# Fitting an antibody Fv to a MoaD/ThiS family protein

A proline, set in a loop just beyond a hydrophobic strand, was the landmark of this site. Its ring offered a compact nonpolar surface, with polar amide side chains immediately before it in the sequence. It belonged to the target, a MoaD/ThiS family protein from a Planctomycetaceae bacterium, and the binder was an antibody Fv. All structures and changes in binding described here came from computation, and none was measured.

Target sequence: MANVTFHLEAQLRHLAQADQTTLELPEGASLIEGLQQLASKQPELAKYLVDADNNVQRSLLIVLNNQPVVPSDAAKHALNDGAEVVLLPPISGG

Starting Fv: VH: EVQLVESGGGLVQPGGSLRLSCVASGLTSSGIAMSWVRQAPGKGLEWVSAINGYDDSTYYSDSVKGRFTISRDSSMNTLYLQMDSLRVEDTAVYFCARSPYEDDSFLYAKIFHFGYWGQGTLVTVSS VL: QSVVTQPPSVSAAPGQKVTISCSGGSFNSRLILVSWYQQLPGTAPKLLIYDNNKRASGIPDRFSGSKSGTSATLDITGLQTGDEADYYCGTSDLSLITEVFGGGTKLTVL

Binder residues carry the prefix HC (heavy chain) or LC (light chain), and residues without a prefix belong to the target. Numbering runs sequentially along each chain and follows no antibody scheme.

In the starting model the proline, P68, lay against HC A109, LC L33 and LC D51. The HC loop CDR-H3 also reached R58, V70, S72, P90 and I91, while the LC loop CDR-L1 lay across the strand residues H7, E9, E84 and V86. Each mutant carried a single change and was compared with the current lead, the best design up to that point.

## The heavy-chain loop CDR-H3

The first mutant changed D to H at HC position 103, where the aspartate had formed a hydrogen bond with S72. This was predicted to be harmless, with no real gain either. The histidine made no steady contact with the target, and HC Y54 no longer rested on R58. The bond to S72 had apparently contributed little, as is common for polar contacts that compete with water. The starting design remained the current lead.

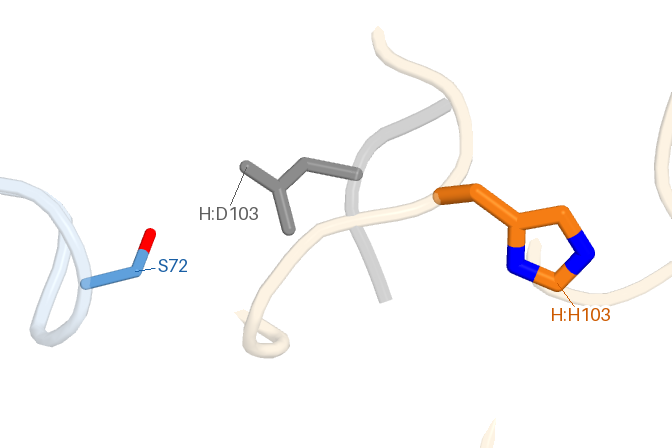
D to H at HC position 103 beside S72, with the old side chain in gray, the new one in orange and the target in blue. Throughout, dashed lines are the polar contacts of just the one model drawn; the text goes by what most predictions agree on, which may be fewer bonds.

HC K110 only grazed V70, and the next change was K to F at this position. The prediction was that it would be very helpful. The phenylalanine packed against I91 and the Fv shifted on the target, bringing HC L107 onto L61 and P68, and HC Y108 onto V70. In exchange, HC Y54 left R58, HC Y101 left V70, and HC S105 lost its hydrogen bond to S72. An aromatic ring probably suited this nonpolar surface better than a charged amine, although the gain may have owed as much to the new pose as to the ring's own contact. This mutant became the current lead.

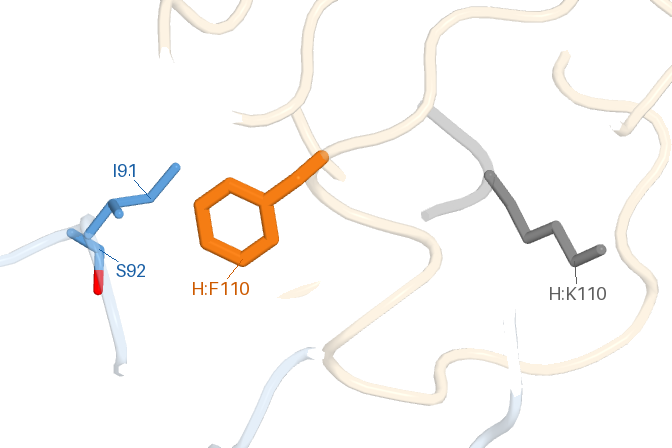
K to F at HC position 110 near I91 and S92, with the old binder overlaid on the new pose.

## Light-chain contacts on the loop and strands

In CDR-L2, LC N52 was hydrogen-bonded to the backbone of N66. A change of N to G at position 52 was predicted to be neutral. Glycine had no lasting contact with the target; elsewhere, LC L31 settled on V86 and HC L107 drew away from V70. The hydrogen bond seemed dispensable, but removing it brought no advantage, so the asparagine stayed.

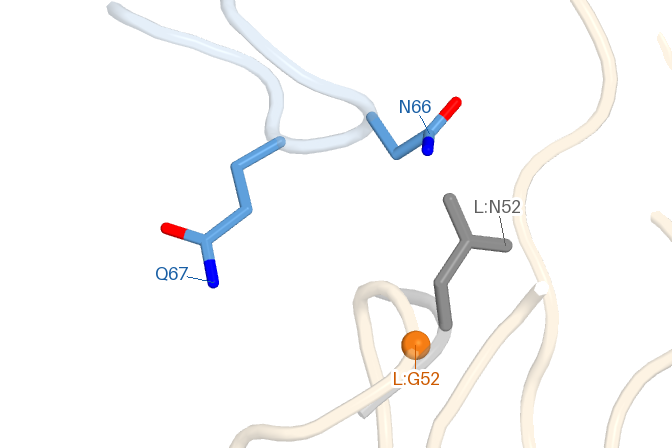
N to G at LC position 52, shown with N66 and Q67.

The change of L to K at LC position 94, in CDR-L3, replaced a leucine that lightly brushed V63, L88 and I91. It was predicted to be severely harmful and was dropped. The mutant could not be placed on the target with confidence, so there were no reliable contacts to inspect. One possible cause was the cost of holding a charge beside hydrophobic side chains, where it would lose water and find no partner.

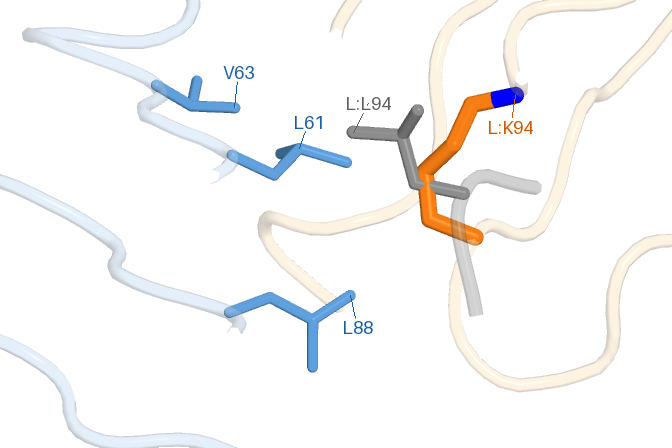
L to K at LC position 94, shown with L61, V63 and L88.

LC L33 rested against P68, and the next mutant had L to Y at this position. Here the predicted effect was very harmful, and the leucine was retained. No dependable model of the complex emerged. Aromatic rings often stack well on proline, but they need room, and a tyrosine may not have fitted the space that leucine occupied.

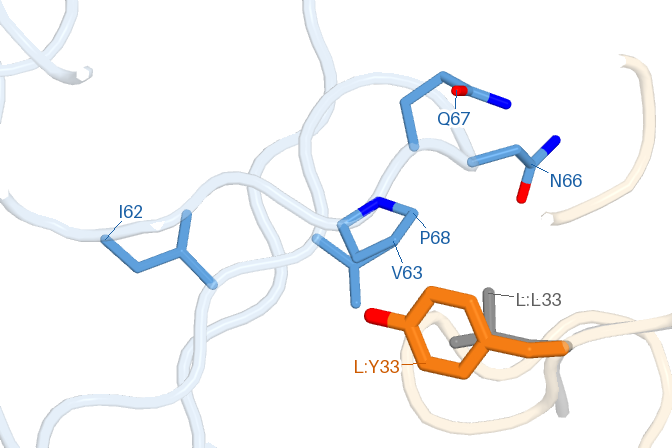
L to Y at LC position 33, overlaid on the earlier pose with I62, V63, N66, Q67 and P68.

## HC position 110 and I91

With F to Q at HC position 110, an amide took the place of the ring that packed on I91. The change was predicted to do serious harm and was not kept. The position of the Fv became uncertain. Glutamine is moderately long, but its polar tip was probably a poor substitute for a broad hydrophobic face.

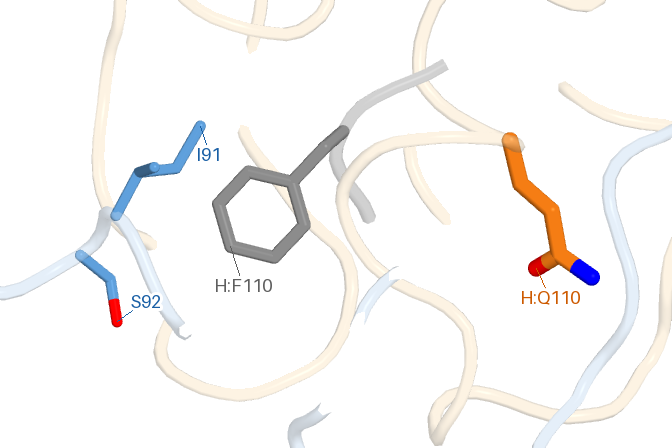
F to Q at HC position 110, overlaid on the earlier pose with I91 and S92.

The same phenylalanine, still against I91 in the current lead, was then changed from F to R. Arginine was predicted to be highly harmful. It made only glancing contact with P68, and the pose moved: HC F106 came off L61, and HC L107 came off both L61 and P68. New packing of HC A109 on P68, LC L31 on V86 and LC L94 on L61 evidently did not compensate. Lysine, glutamine and arginine had all fared far worse than phenylalanine, suggesting that this position needed nonpolar bulk and that length alone was insufficient. HC F110 stayed.

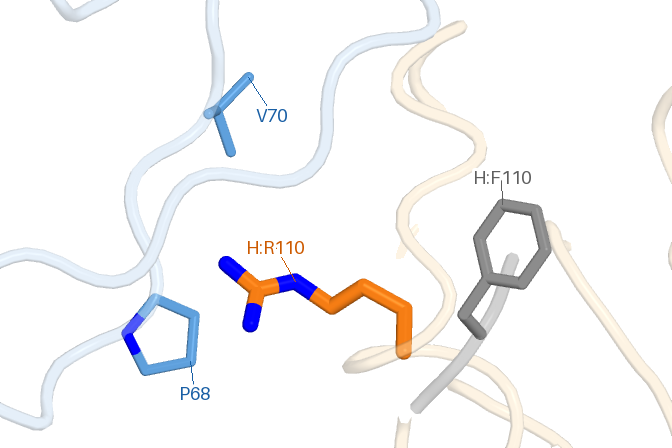
F to R at HC position 110 near P68 and V70, with the old binder overlaid on the new pose.

## CDR-L1 and CDR-L3

LC R30 formed a salt bridge with E84, made a hydrogen bond to H7, and lay along H7 and V86. Changing R to N at position 30 was predicted to be harmful. The asparagine retained only the contact with V86. Being shorter and uncharged, it presumably could not match arginine, which can lay its hydrocarbon stem across a strand while its tip pairs with a carboxylate. The current lead was unchanged.

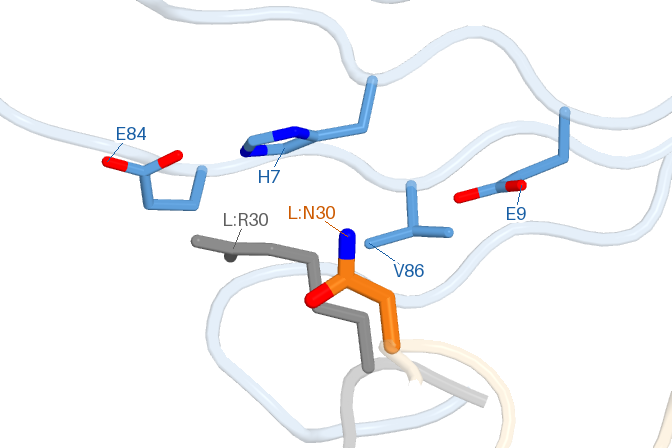
R to N at LC position 30, shown with H7, E9, E84 and V86.

Another mutant changed L to S at LC position 33, putting a small polar residue where leucine had met P68. A large harmful effect was predicted, and the change was discarded. The model gave no trustworthy placement for the Fv. Since both a larger and a smaller side chain had done badly, the likeliest reading was that this position needed a close fit from a medium-sized hydrophobic residue.

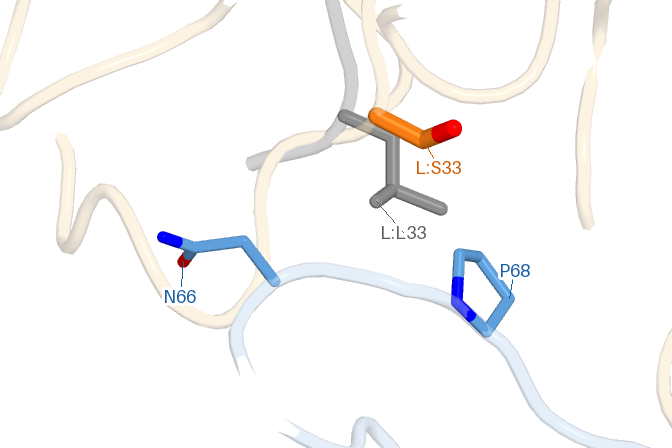
L to S at LC position 33, shown with N66 and P68.

In the current lead, LC L31 lay against E9 and L88. The change of L to K at position 31 proved harmless in the prediction, though no better than leucine. Lysine preserved both contacts and added a salt bridge with E9, but its charge also came close to the like charge of R13, and HC L107 lost touch with V70. Attraction and repulsion may have roughly cancelled, a reminder that a salt bridge has to be judged together with its neighbors. The leucine was kept.

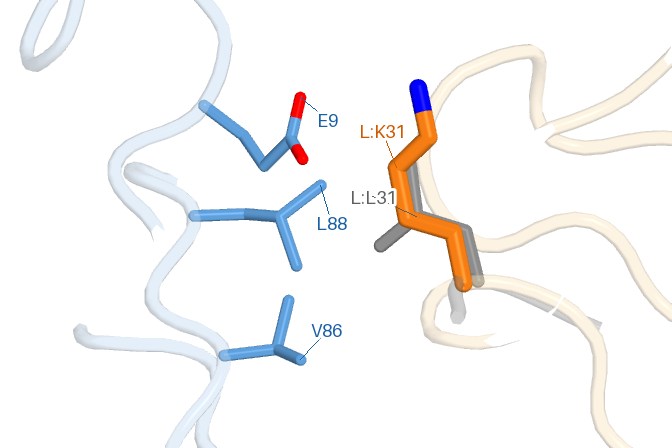
L to K at LC position 31, shown with E9, V86 and L88.

At LC position 94, where leucine just reached V63, L88 and I91, the next change was L to W. This was predicted to be strongly harmful and was set aside. The complex had no reliable pose. Tryptophan is largely hydrophobic, so charge could not be the whole explanation for this position's sensitivity; the large ring may have crowded the interface.

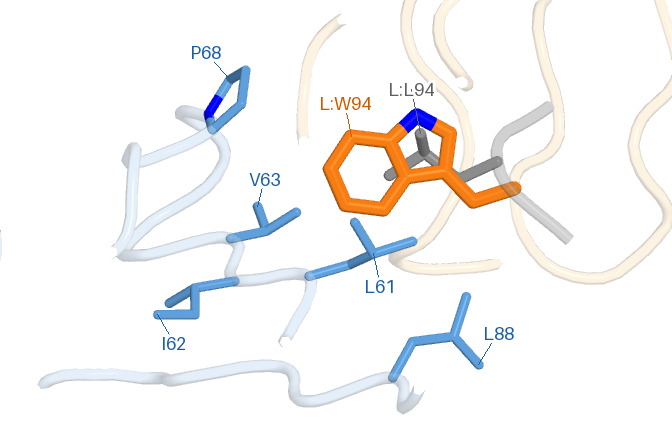
L to W at LC position 94, shown with L61, I62, V63, P68 and L88.

## The surface around L61 and N66

HC L107 packed against L61, P68, V69 and V70. The mutant with L to W at position 107 came out as harmful in the prediction. Tryptophan kept L61 but otherwise faced a different patch, touching L88 and I91 and forming a hydrogen bond with the backbone of S59. LC L94 gained contact with L61, while HC F106 lost L61 and HC I111 lost P68. The rigid ring seemed to have made its new contacts at the expense of its neighbors and of the packing on P68. It was not carried forward.

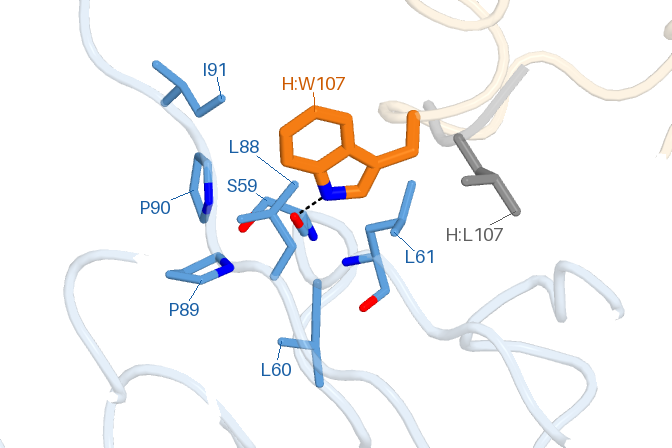
L to W at HC position 107, shown with S59, L61, L88, P90 and I91.

The change of N to E at LC position 52 replaced the asparagine bonded to the backbone of N66. Glutamate was predicted to be harmful, so the current lead stood. It leaned on N66 without forming the hydrogen bond, and LC L31 picked up V86. Glycine had given up the same bond at no apparent cost, so the penalty more probably came from the added charge or length.

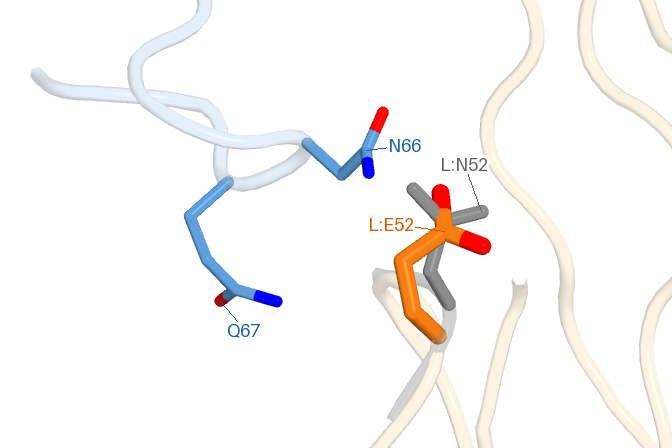
N to E at LC position 52, shown with N66 and Q67.

With L to N at LC position 94, the leucine skimming V63, L88 and I91 gave way to a polar residue of similar size. The predicted result was very harmful, and leucine remained. The Fv could not be positioned with any certainty. Charged, bulky and small polar replacements had now all done badly, which leucine's faint contacts did not explain. Both its shape and its nonpolar character may have mattered, perhaps in supporting the surrounding loops.

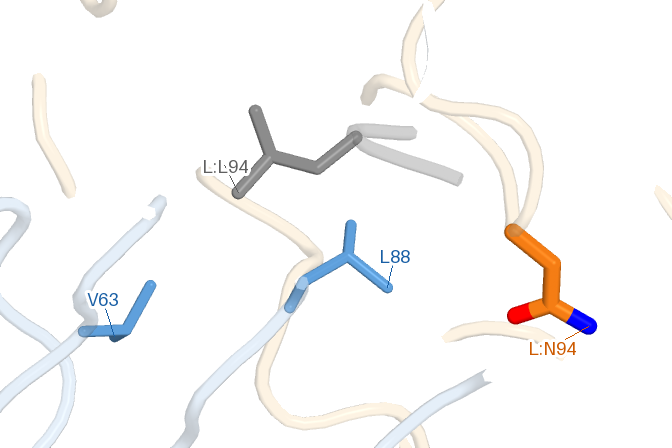
L to N at LC position 94, overlaid on the earlier pose with V63 and L88.

The next mutant changed L to M at HC position 107, the residue lying on L61, P68, V69 and V70. Methionine was predicted to be helpful. It held on to L61 and P68 and reached I62, while giving up V69 and V70. Its flexible, unbranched chain could probably follow the surface between strand and proline more closely than leucine, without the disruption seen with tryptophan. This mutant became the current lead.

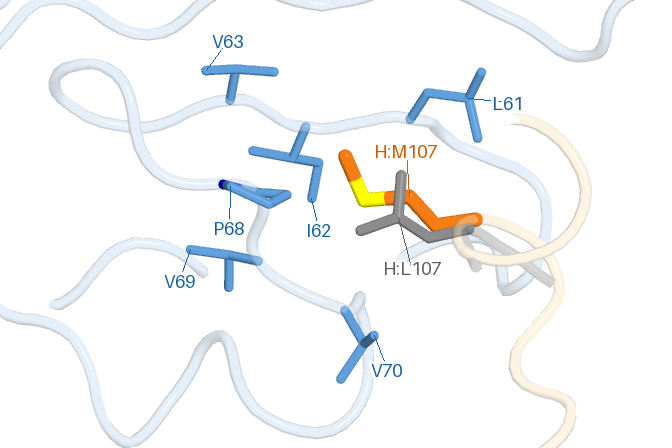
L to M at HC position 107, shown with L61, I62, P68, V69 and V70.

Next door, HC F106 lay against S59, L61 and P90. A change of F to W at position 106 was predicted to be harmful. Tryptophan still touched S59 and P90 and added a hydrogen bond to the backbone of S59, but it lost L61. The new bond apparently did not repay the lost hydrophobic packing, and the change was not adopted.

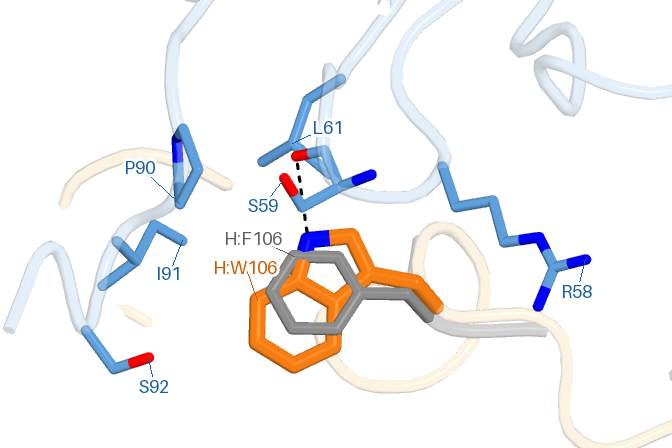
F to W at HC position 106, shown with S59, L61, P90 and I91.

The change of F to Y at HC position 106 added a hydroxyl to the same ring on S59, L61 and P90. The prediction found it helpful. Tyrosine preserved all of that packing and formed a hydrogen bond with the backbone of I91, although HC F110 lost a contact with L61. Unlike tryptophan, it gained a polar partner while its ring stayed on L61, which probably accounted for the difference. It was carried forward.

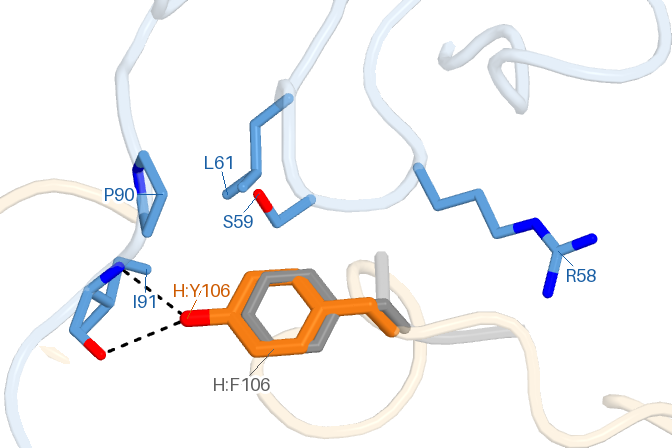
F to Y at HC position 106, shown with S59, L61, P90 and I91.

## The complete interface

The best design combined three HC changes, all in CDR-H3: K to F at position 110, L to M at position 107 and F to Y at position 106. Its interface was modelled with confidence, and it was predicted to bind far better than the starting Fv.

Final Fv: VH: EVQLVESGGGLVQPGGSLRLSCVASGLTSSGIAMSWVRQAPGKGLEWVSAINGYDDSTYYSDSVKGRFTISRDSSMNTLYLQMDSLRVEDTAVYFCARSPYEDDSYMYAFIFHFGYWGQGTLVTVSS VL: QSVVTQPPSVSAAPGQKVTISCSGGSFNSRLILVSWYQQLPGTAPKLLIYDNNKRASGIPDRFSGSKSGTSATLDITGLQTGDEADYYCGTSDLSLITEVFGGGTKLTVL

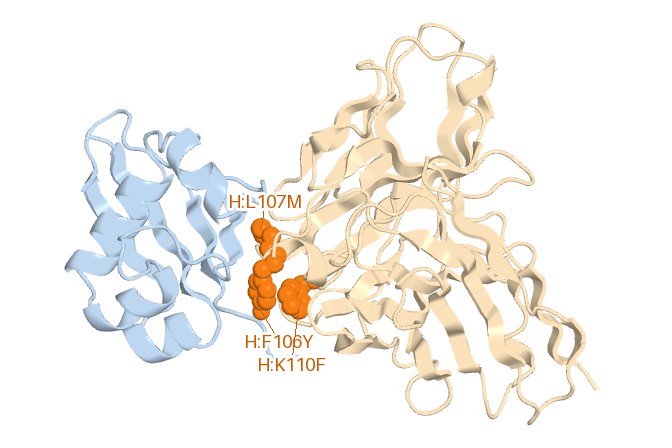
The final complex, with the target in pale blue, the binder in pale orange and the side chains that differ from the start as orange spheres.

The predictions favored a binder that covered the nonpolar surface of L61, P68, P90 and I91 with closely fitting side chains. In CDR-H3, that meant phenylalanine at HC 110 against I91, flexible methionine at HC 107 against L61, I62 and P68, and tyrosine at HC 106, packing on L61 and P90 while bonding to the I91 backbone. In the light chain, they favored leucine at LC 33 against P68, leucine at LC 94 despite its sparse contacts, and a long, positive arginine at LC 30 to reach H7 and E84. LC 31 tolerated lysine and LC 52 tolerated glycine.

The changes the predictions disfavored were polar or charged residues at HC 110, LC 33 and LC 94, tryptophan at HC 106, HC 107 and LC 94, a short neutral residue at LC 30, and glutamate at LC 52. An extra hydrogen bond appeared worthwhile only when the hydrophobic packing around it was largely preserved.